The starting design is a 68-residue minibinder that rests its second and third helices against a MoaD/ThiS family protein from Burkholderiales.

Target sequence: MSLPNDPDDAPTSLSFTVTVNAQARTLPAASTLADLMALIGETSTATAPATATAVNGEFVPISRRAARTLREGDQVTCFQLIVGG

Starting design: SSPGRITPEEFRRFYEEQLKKLPALAKYATPVRILIKAAERGEEEAFEFMDLMKKKIEALVKAAMENQ

This is the structural model for those sequences.
């Protein structure tokens, strides 16, 4: 006899936590550094760089952000380099 | 080709000199180190970010000096 799962008791989303400049932020599983930058509203491109990033102390160029999958506990450093007008 | 791109050594010297003028720049020590290390490995985008950080630091120091 199969029992139906209780439909609304367990949020089962796969998520993990990184720090961004020492502040915790929760991301969906399999998020990349590029996904994180989009979530926080950074749209730097190789031709219009505005924010530099590092993960665990290692620089990650914009061109490689989409390939850098983040994991639980990664320490992301973002340093915004546009001088505000 | 274009005028000289700042080297990691020039950027380090620049930062150290500006830090003497404006101690508040100490908060950039980690970003500066990360960019220098990347540029030393030949990461082209690190050079672009060093240039941007140089401009940002110049603007901060200029603003601080103008408040004299």
């Amino acid at each position: 006899m199969s029992l139906p799962n209780d439909p609304d008791d367990a949020p089962t989303s796969l998520s993990f936590t990184v720090t961004v400049n020492a502040q915790a932020r929760t991301l969906p599983a399999a998020s990349t550094l590029a996904d994180l930058m989009a979530l926080i509203g950074e749209t730097s491109t190789a031709t219009a760089p505005a924010t530099a990033t590092a993960v665990n102390g290692e620089f990650v160029p914009i061109s490689r952000r989409a390939a850098r999958t983040l994991r639980e506990g990664d320490q992301v450093t973002c340093f915004q380099l546009i001088v505000g007008g | 080709s274009s005028p000289g791109r700042i080297t990691p050594e020039e950027f380090r010297r620049f930062y150290e000199e500006q830090l003497k003028k404006l101690p508040a720049l100490a908060k950039y020590a980690t970003p500066v180190r990360i960019l220098i290390k990347a540029a030393e490995r030949g990461e082209e985008e690190a050079f672009e970010f060093m240039d941007l950080m140089k401009k940002k630091i110049e603007a901060l120091v200029k603003a601080a000096m103008e408040n004299q």

From binder helix 2, Pro31, Ile34, Leu35 and Ala38 cover a patch formed around target Phe59 and Phe79. Helix 3 runs from Glu45, beside target Ile62, to Lys56 and Ala59, beside target Val83. Between the helices, binder Glu43 forms a salt bridge with target Arg64.

All structures and binding outcomes here are computational estimates, and none has been measured. Each mutant is compared with the parent sequence, the best design up to that point. Residues belong to the binder unless marked as the target's.

## Mutant 1

Would changing glutamate 45 to aspartate and lysine 56 to valine be a gain or a loss for binding? A large predicted loss. Asp45 keeps the hydrogen bond to the backbone of target Ile62 but no longer packs against that residue. Val56 preserves the nonpolar contacts, yet lacks an amine to bond with the backbone of target Gln80. Either shortening could be responsible.

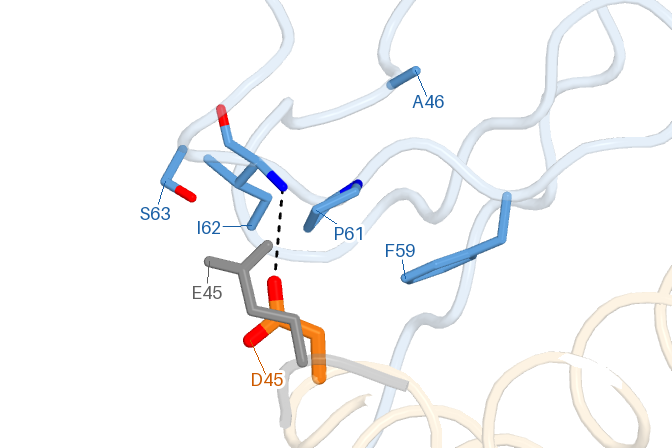
Glutamate 45 to aspartate near target Phe59, Pro61 and Ile62, with the old side chain gray, the new one orange and target residues blue. In every panel, a dashed line is a polar contact in that particular model; the discussion ignores those that don't recur across predictions.

## Mutant 2

Does changing leucine 52 to tyrosine and lysine 56 to histidine weaken or strengthen binding? It weakens it, by prediction. Tyr52 only grazes target Pro49 and Leu81, where leucine sits snugly. His56 retains target Val83 but loses target Leu81 and the Gln80 backbone bond. A new hydrogen bond from Glu45 to target Ser63 apparently cannot compensate.

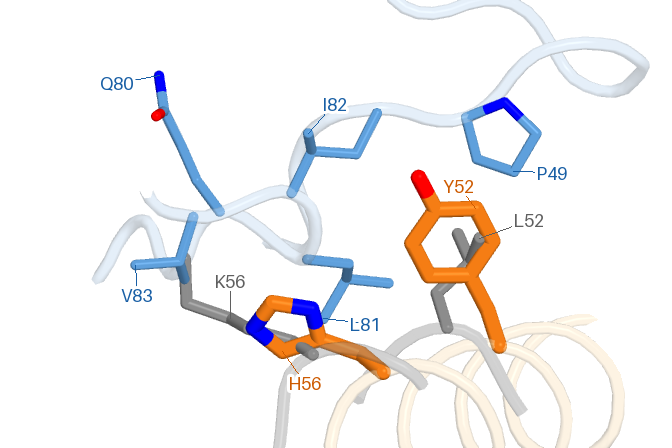
Leucine 52 to tyrosine and lysine 56 to histidine near target Pro49, Gln80, Leu81 and Val83.

## Mutant 3

Does glutamate 45 to threonine leave binding unchanged? No, predicted binding goes down. Glutamate lies against target Phe59, Pro61 and Ile62 and bonds to the backbone of the last. Threonine merely brushes the first two, suggesting that this site needs a carboxylate with enough reach to accept a backbone hydrogen bond.

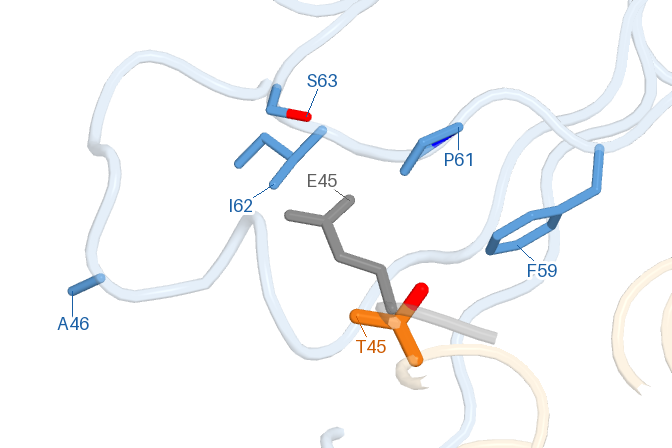
Glutamate 45 to threonine beside target Phe59, Pro61 and Ile62.

## Mutant 4

Would methionine 53 to lysine, with alanine 59 to proline, be a gain or a loss? A loss in computed binding. Lys53 trades packing against target Leu81 for a hydrogen bond to the backbone of target Gln80. Pro59 gives up alanine's contact with target Val83 and may also distort helix 3, but the two effects cannot be separated.

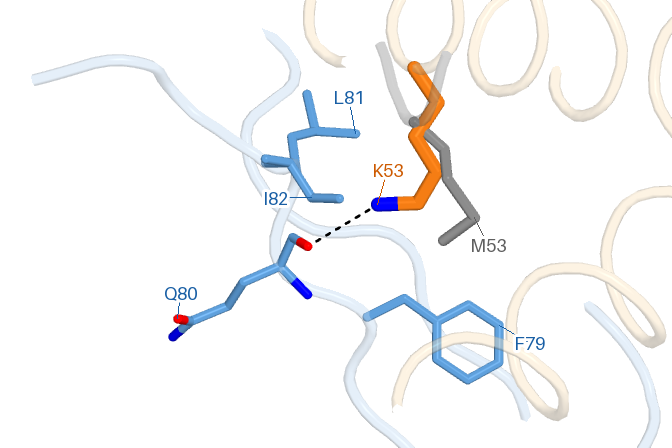
Methionine 53 to lysine near target Phe79, Gln80 and Leu81.

## Mutant 5

Does changing threonine 30 to glutamate and proline 31 to asparagine weaken or strengthen binding? It strengthens predicted binding, and this mutant becomes the parent sequence. Glu30 makes a faint contact with target Thr77, where threonine has no steady partner. Asn31 rests on target Phe79 as proline does, and Met53 now joins it. Removing proline may let the helices settle differently, though neither replacement is tested alone.

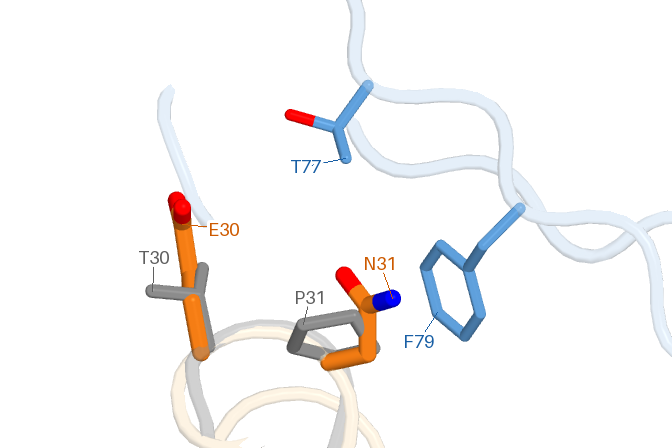
Threonine 30 to glutamate and proline 31 to asparagine beside target Thr77 and Phe79.

## Mutant 6

Do glutamate 43 to aspartate and phenylalanine 49 to aspartate leave binding unchanged? No, modelled binding goes up, and both are carried forward. Asp43 stays on target Phe59 but loses target Pro61 and the Arg64 salt bridge. Of the broad patch under Phe49, Asp49 retains only target Leu81. Salt bridges from Lys37 and Arg41 to target Glu58 also disappear, while Lys56 gains contact with target Ile82. With so much lost, the contacts do not explain the improvement.

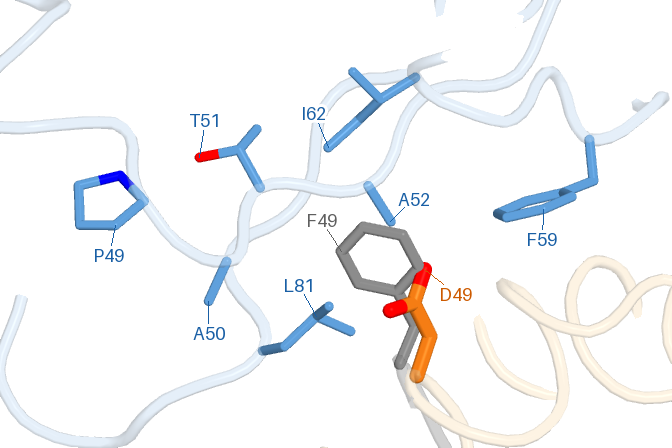
Phenylalanine 49 to aspartate among target Pro49, Thr51, Ala52, Phe59, Ile62 and Leu81.

## Mutant 7

Would lysine 54 to methionine be a gain or a loss for binding? A predicted loss. Neither side chain has a steady contact with the target. Elsewhere, Glu45 stops packing against target Ile62, so the effect may be indirect, but its cause is unclear.

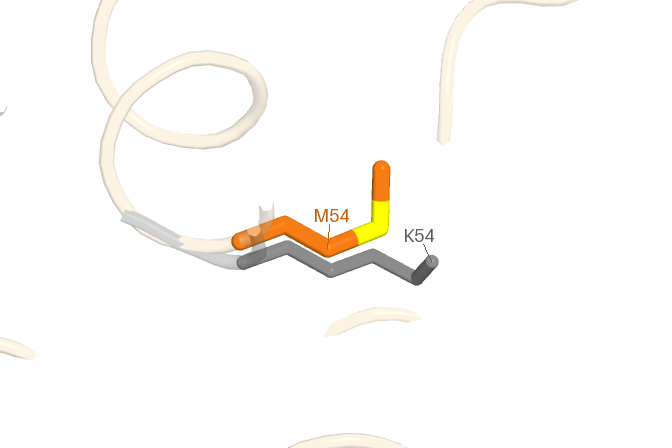
Lysine 54 to methionine, with no target residue close enough to draw.

## Mutant 8

Does changing alanine 38 to leucine and glutamate 45 to glutamine weaken or strengthen binding? It greatly weakens predicted binding, and the binder can no longer be placed reliably. In the parent sequence, both positions touch target Phe59. Leucine may crowd that ring, while glutamine removes the charge from the group bonded to the backbone of target Ile62.

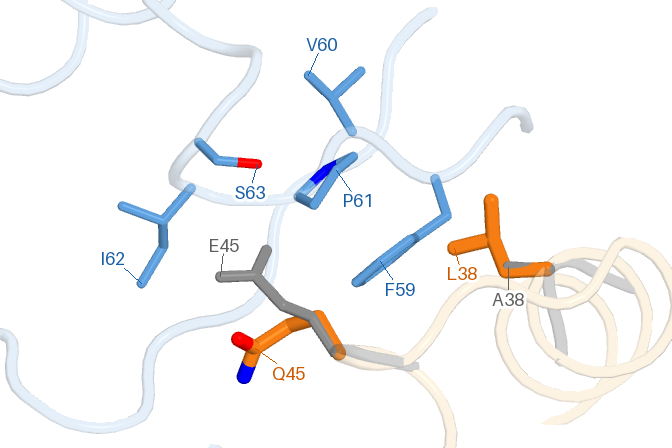
Alanine 38 to leucine and glutamate 45 to glutamine, laid onto the parent's pose near target Phe59, Pro61 and Ile62.

## Mutant 9

Do isoleucine 34 to methionine and alanine 59 to lysine leave binding unchanged? No, computed binding falls sharply, leaving the bound arrangement uncertain. The parent's Ile34 fits against target Ala54, Phe59 and Phe79, whereas Ala59 only skims target Val83. Losing the branched shape at that central site is a plausible cause, although the lysine may contribute.

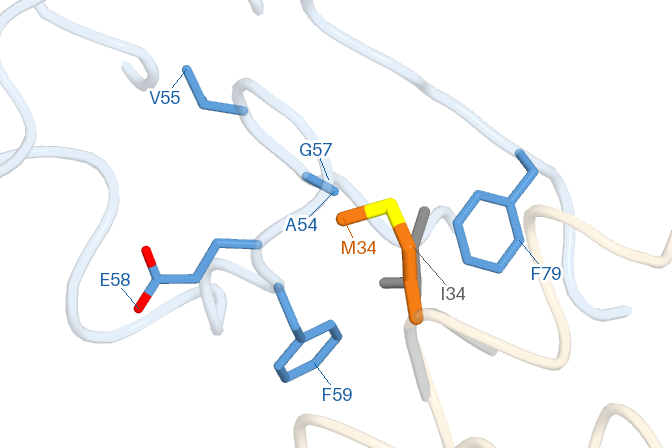
Isoleucine 34 to methionine, overlaid on the parent's pose near target Ala54, Phe59 and Phe79.

## Mutant 10

Would alanine 46 to aspartate be a gain or a loss? A large loss in predicted binding, with no dependable model of the complex. Alanine's methyl group sits against target Phe59. Aspartate probably forces a larger, charged group against this nonpolar ring, where shedding its surrounding water is costly.

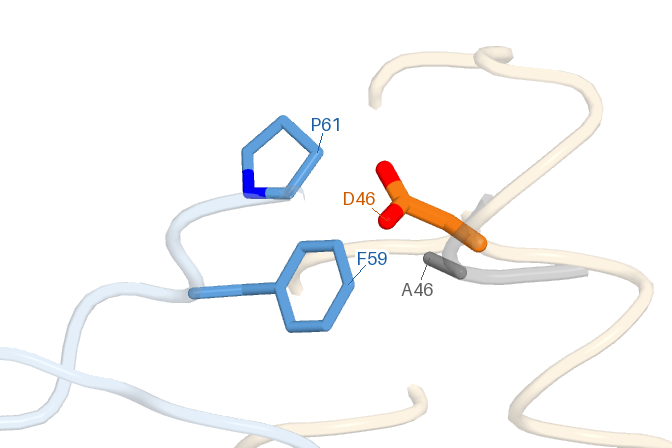
Alanine 46 to aspartate, placed on the parent's pose beside target Phe59 and Pro61.

## Mutant 11

Does alanine 38 to glycine weaken or strengthen binding? It strengthens modelled binding, and Gly38 enters the parent sequence. Without its methyl group, this position has only a glancing contact with target Phe59, but Asp49 now reaches that ring and Met53 meets target Phe79. Glycine usually costs helix stability; here the extra room may let helix 3 seat more closely.

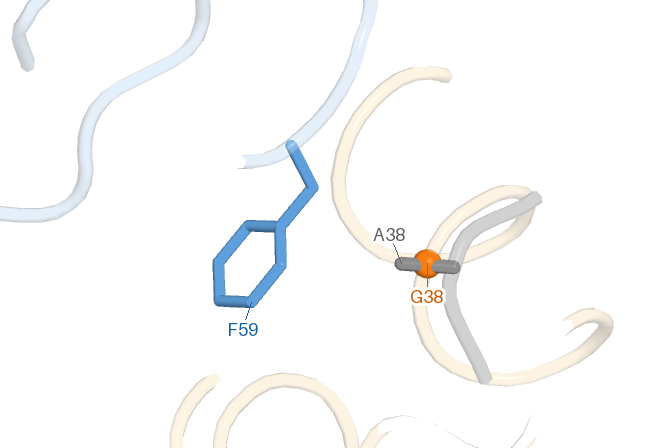
Alanine 38 to glycine beside target Phe59.

## Mutant 12

Do asparagine 31 to phenylalanine and leucine 35 to isoleucine leave binding unchanged? No, predicted binding drops steeply. Phe31 keeps target Phe79 and adds target Thr77. However, Leu35 spans target Phe59 and Phe79, and Ile35 reaches only the latter. Met53 also loses target Phe79, and Lys56 loses target Ile82. The added bulk or the altered branching may disturb the fit of both helices.

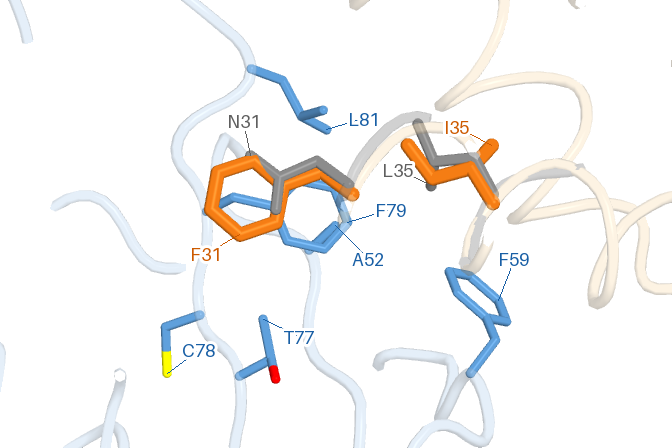
Asparagine 31 to phenylalanine and leucine 35 to isoleucine near target Phe59, Thr77 and Phe79.

## Mutant 13

Would glutamate 45 to aspartate, with alanine 46 to proline, be a gain or a loss? A large computed loss, with no clear binding position. The parent uses these neighbors to cover target Phe59 and, through Glu45, to hold the backbone of target Ile62. Aspartate has less reach and proline restricts the binder's backbone, so either could unseat this end of helix 3.

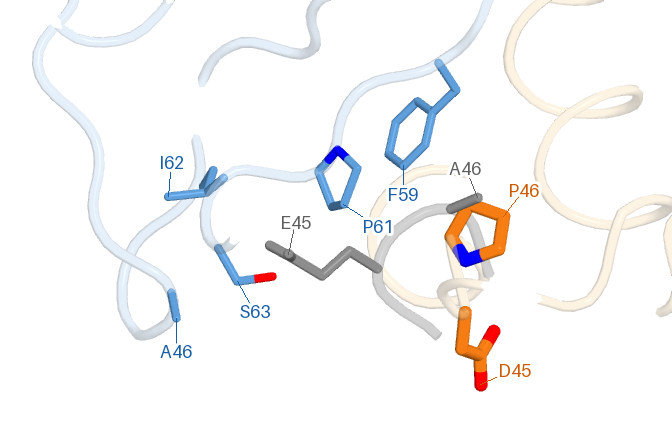
Glutamate 45 to aspartate and alanine 46 to proline, laid onto the parent's pose near target Phe59, Pro61 and Ile62.

## Mutant 14

Does changing leucine 35 to tyrosine and lysine 37 to glutamine weaken or strengthen binding? It is predicted to weaken it severely, and no reliable complex emerges. The parent's Lys37 hardly reaches target Gly57, while Leu35 bridges target Phe59 and Phe79. An oversized tyrosine is therefore the likelier culprit, though this pair cannot prove it.

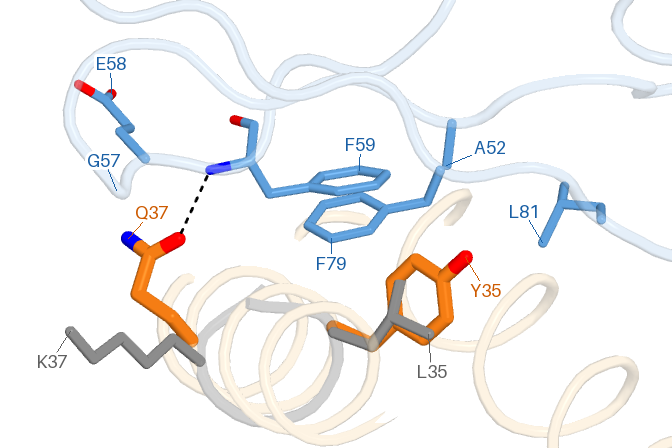
Leucine 35 to tyrosine and lysine 37 to glutamine near target Gly57, Glu58, Phe59 and Phe79.

## Mutant 15

Does lysine 37 to arginine leave binding unchanged? Yes, predicted binding is about the same, and the parent keeps lysine. Both side chains are long and positive, and both just brush target Gly57, consistent with a conservative replacement at the rim of the interface.

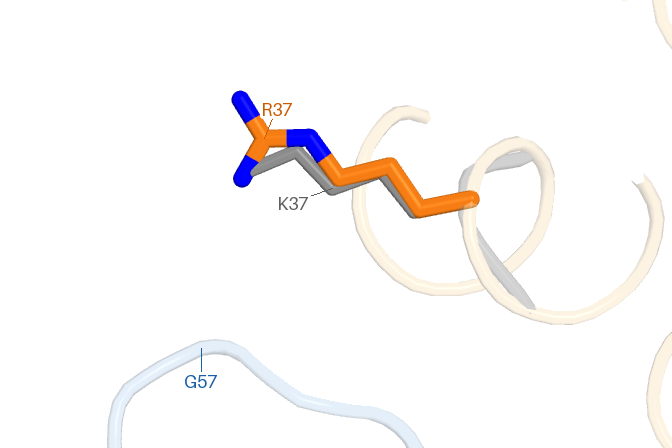
Lysine 37 to arginine beside target Gly57.

## Mutant 16

Would leucine 52 to methionine be a gain or a loss? Neither one: computed binding holds roughly steady, and leucine stays. Methionine preserves the contact with target Leu81 and adds target Ala50. Either nonpolar chain seems adequate, and an extra contact need not bring a benefit.

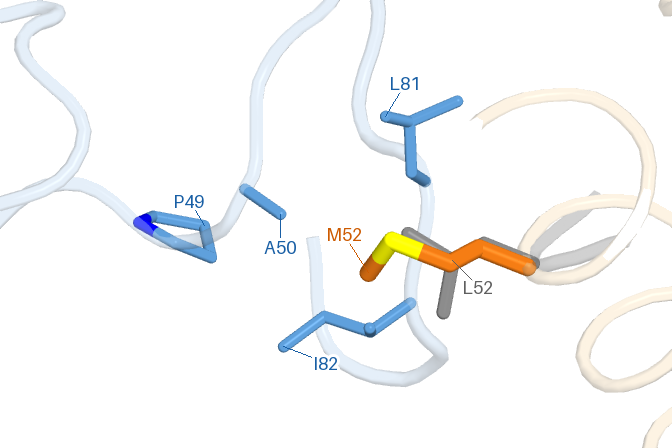
Leucine 52 to methionine near target Pro49, Ala50 and Leu81.

## Mutant 17

Does glycine 38 to asparagine weaken or strengthen binding? It weakens predicted binding greatly, and the binder's placement becomes uncertain. Glycine lies just at the edge of contact with target Phe59, probably leaving too little room for a polar amide. This fits both glycine's advantage over alanine and the poor showing of the mutant containing Leu38.

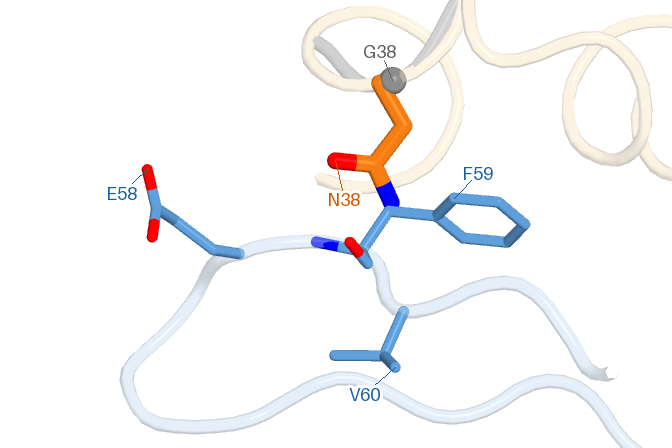
Glycine 38 to asparagine, overlaid on the parent's pose near target Glu58, Phe59 and Val60.

## Mutant 18

Do leucine 35 to phenylalanine and leucine 52 to valine leave binding unchanged? No, modelled binding goes far down, with no trustworthy bound structure. Phenylalanine may overfill leucine's place against target Phe59 and Phe79, while valine may fall short of target Leu81. Their separate contributions are unknown.

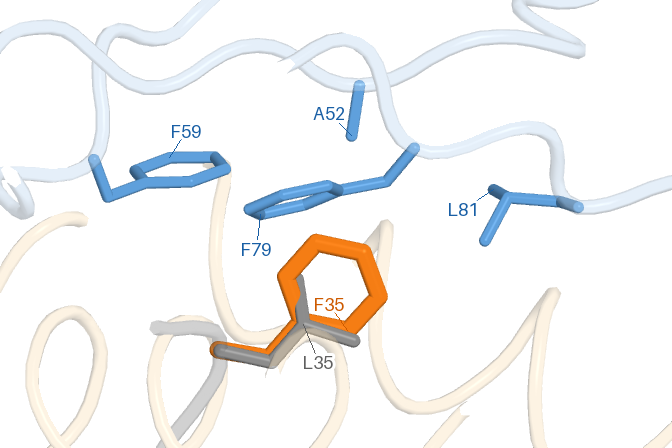
Leucine 35 to phenylalanine among target Ala52, Phe59, Phe79 and Leu81.

## What the target favors

The best design is mutant 11, predicted to bind far better than the start and with a confidently modelled interface. It carries threonine 30 to glutamate, proline 31 to asparagine, alanine 38 to glycine, glutamate 43 to aspartate and phenylalanine 49 to aspartate.

Final design: SSPGRITPEEFRRFYEEQLKKLPALAKYAENVRILIKGAERGDEEAFEDMDLMKKKIEALVKAAMENQ

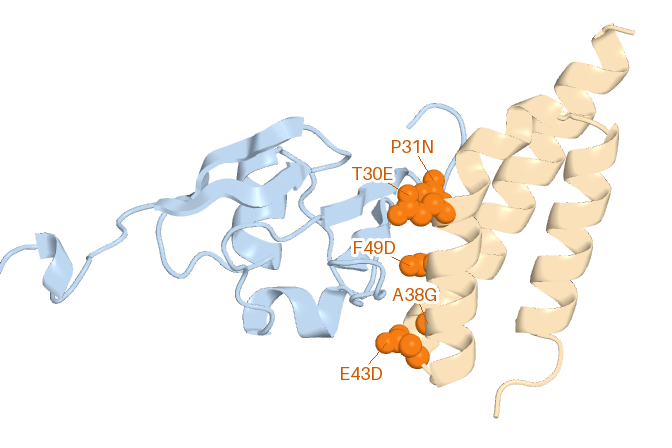
The final complex, with the target pale blue, the binder pale orange and side chains that differ from the start as orange spheres.

The predictions favor a closely fitted nonpolar cover for target Phe59 and Phe79. Ile34 and Leu35 span both rings, Met53 adds to the second, and positions 38 and 46 beside the first do best when tiny, as glycine and alanine.

On either side, they favor long side chains that both pack and bond to the target's backbone: Glu45 at target Ile62, and Lys56 along target Gln80 to Val83. Leucine or methionine suits position 52 against target Leu81, and lysine or arginine suits position 37. Glu30 with Asn31, and Asp43 with Asp49, are supported only as pairs; the latter suggests that neither an aromatic residue at 49 nor the salt bridge to target Arg64 is essential.

The predictions argue against larger polar groups at 38 or 46 and against shortening Glu45. They also disfavor every mutant that replaces Ile34, Leu35, Met53 or Lys56, or puts proline in helix 3, although each of those includes another replacement.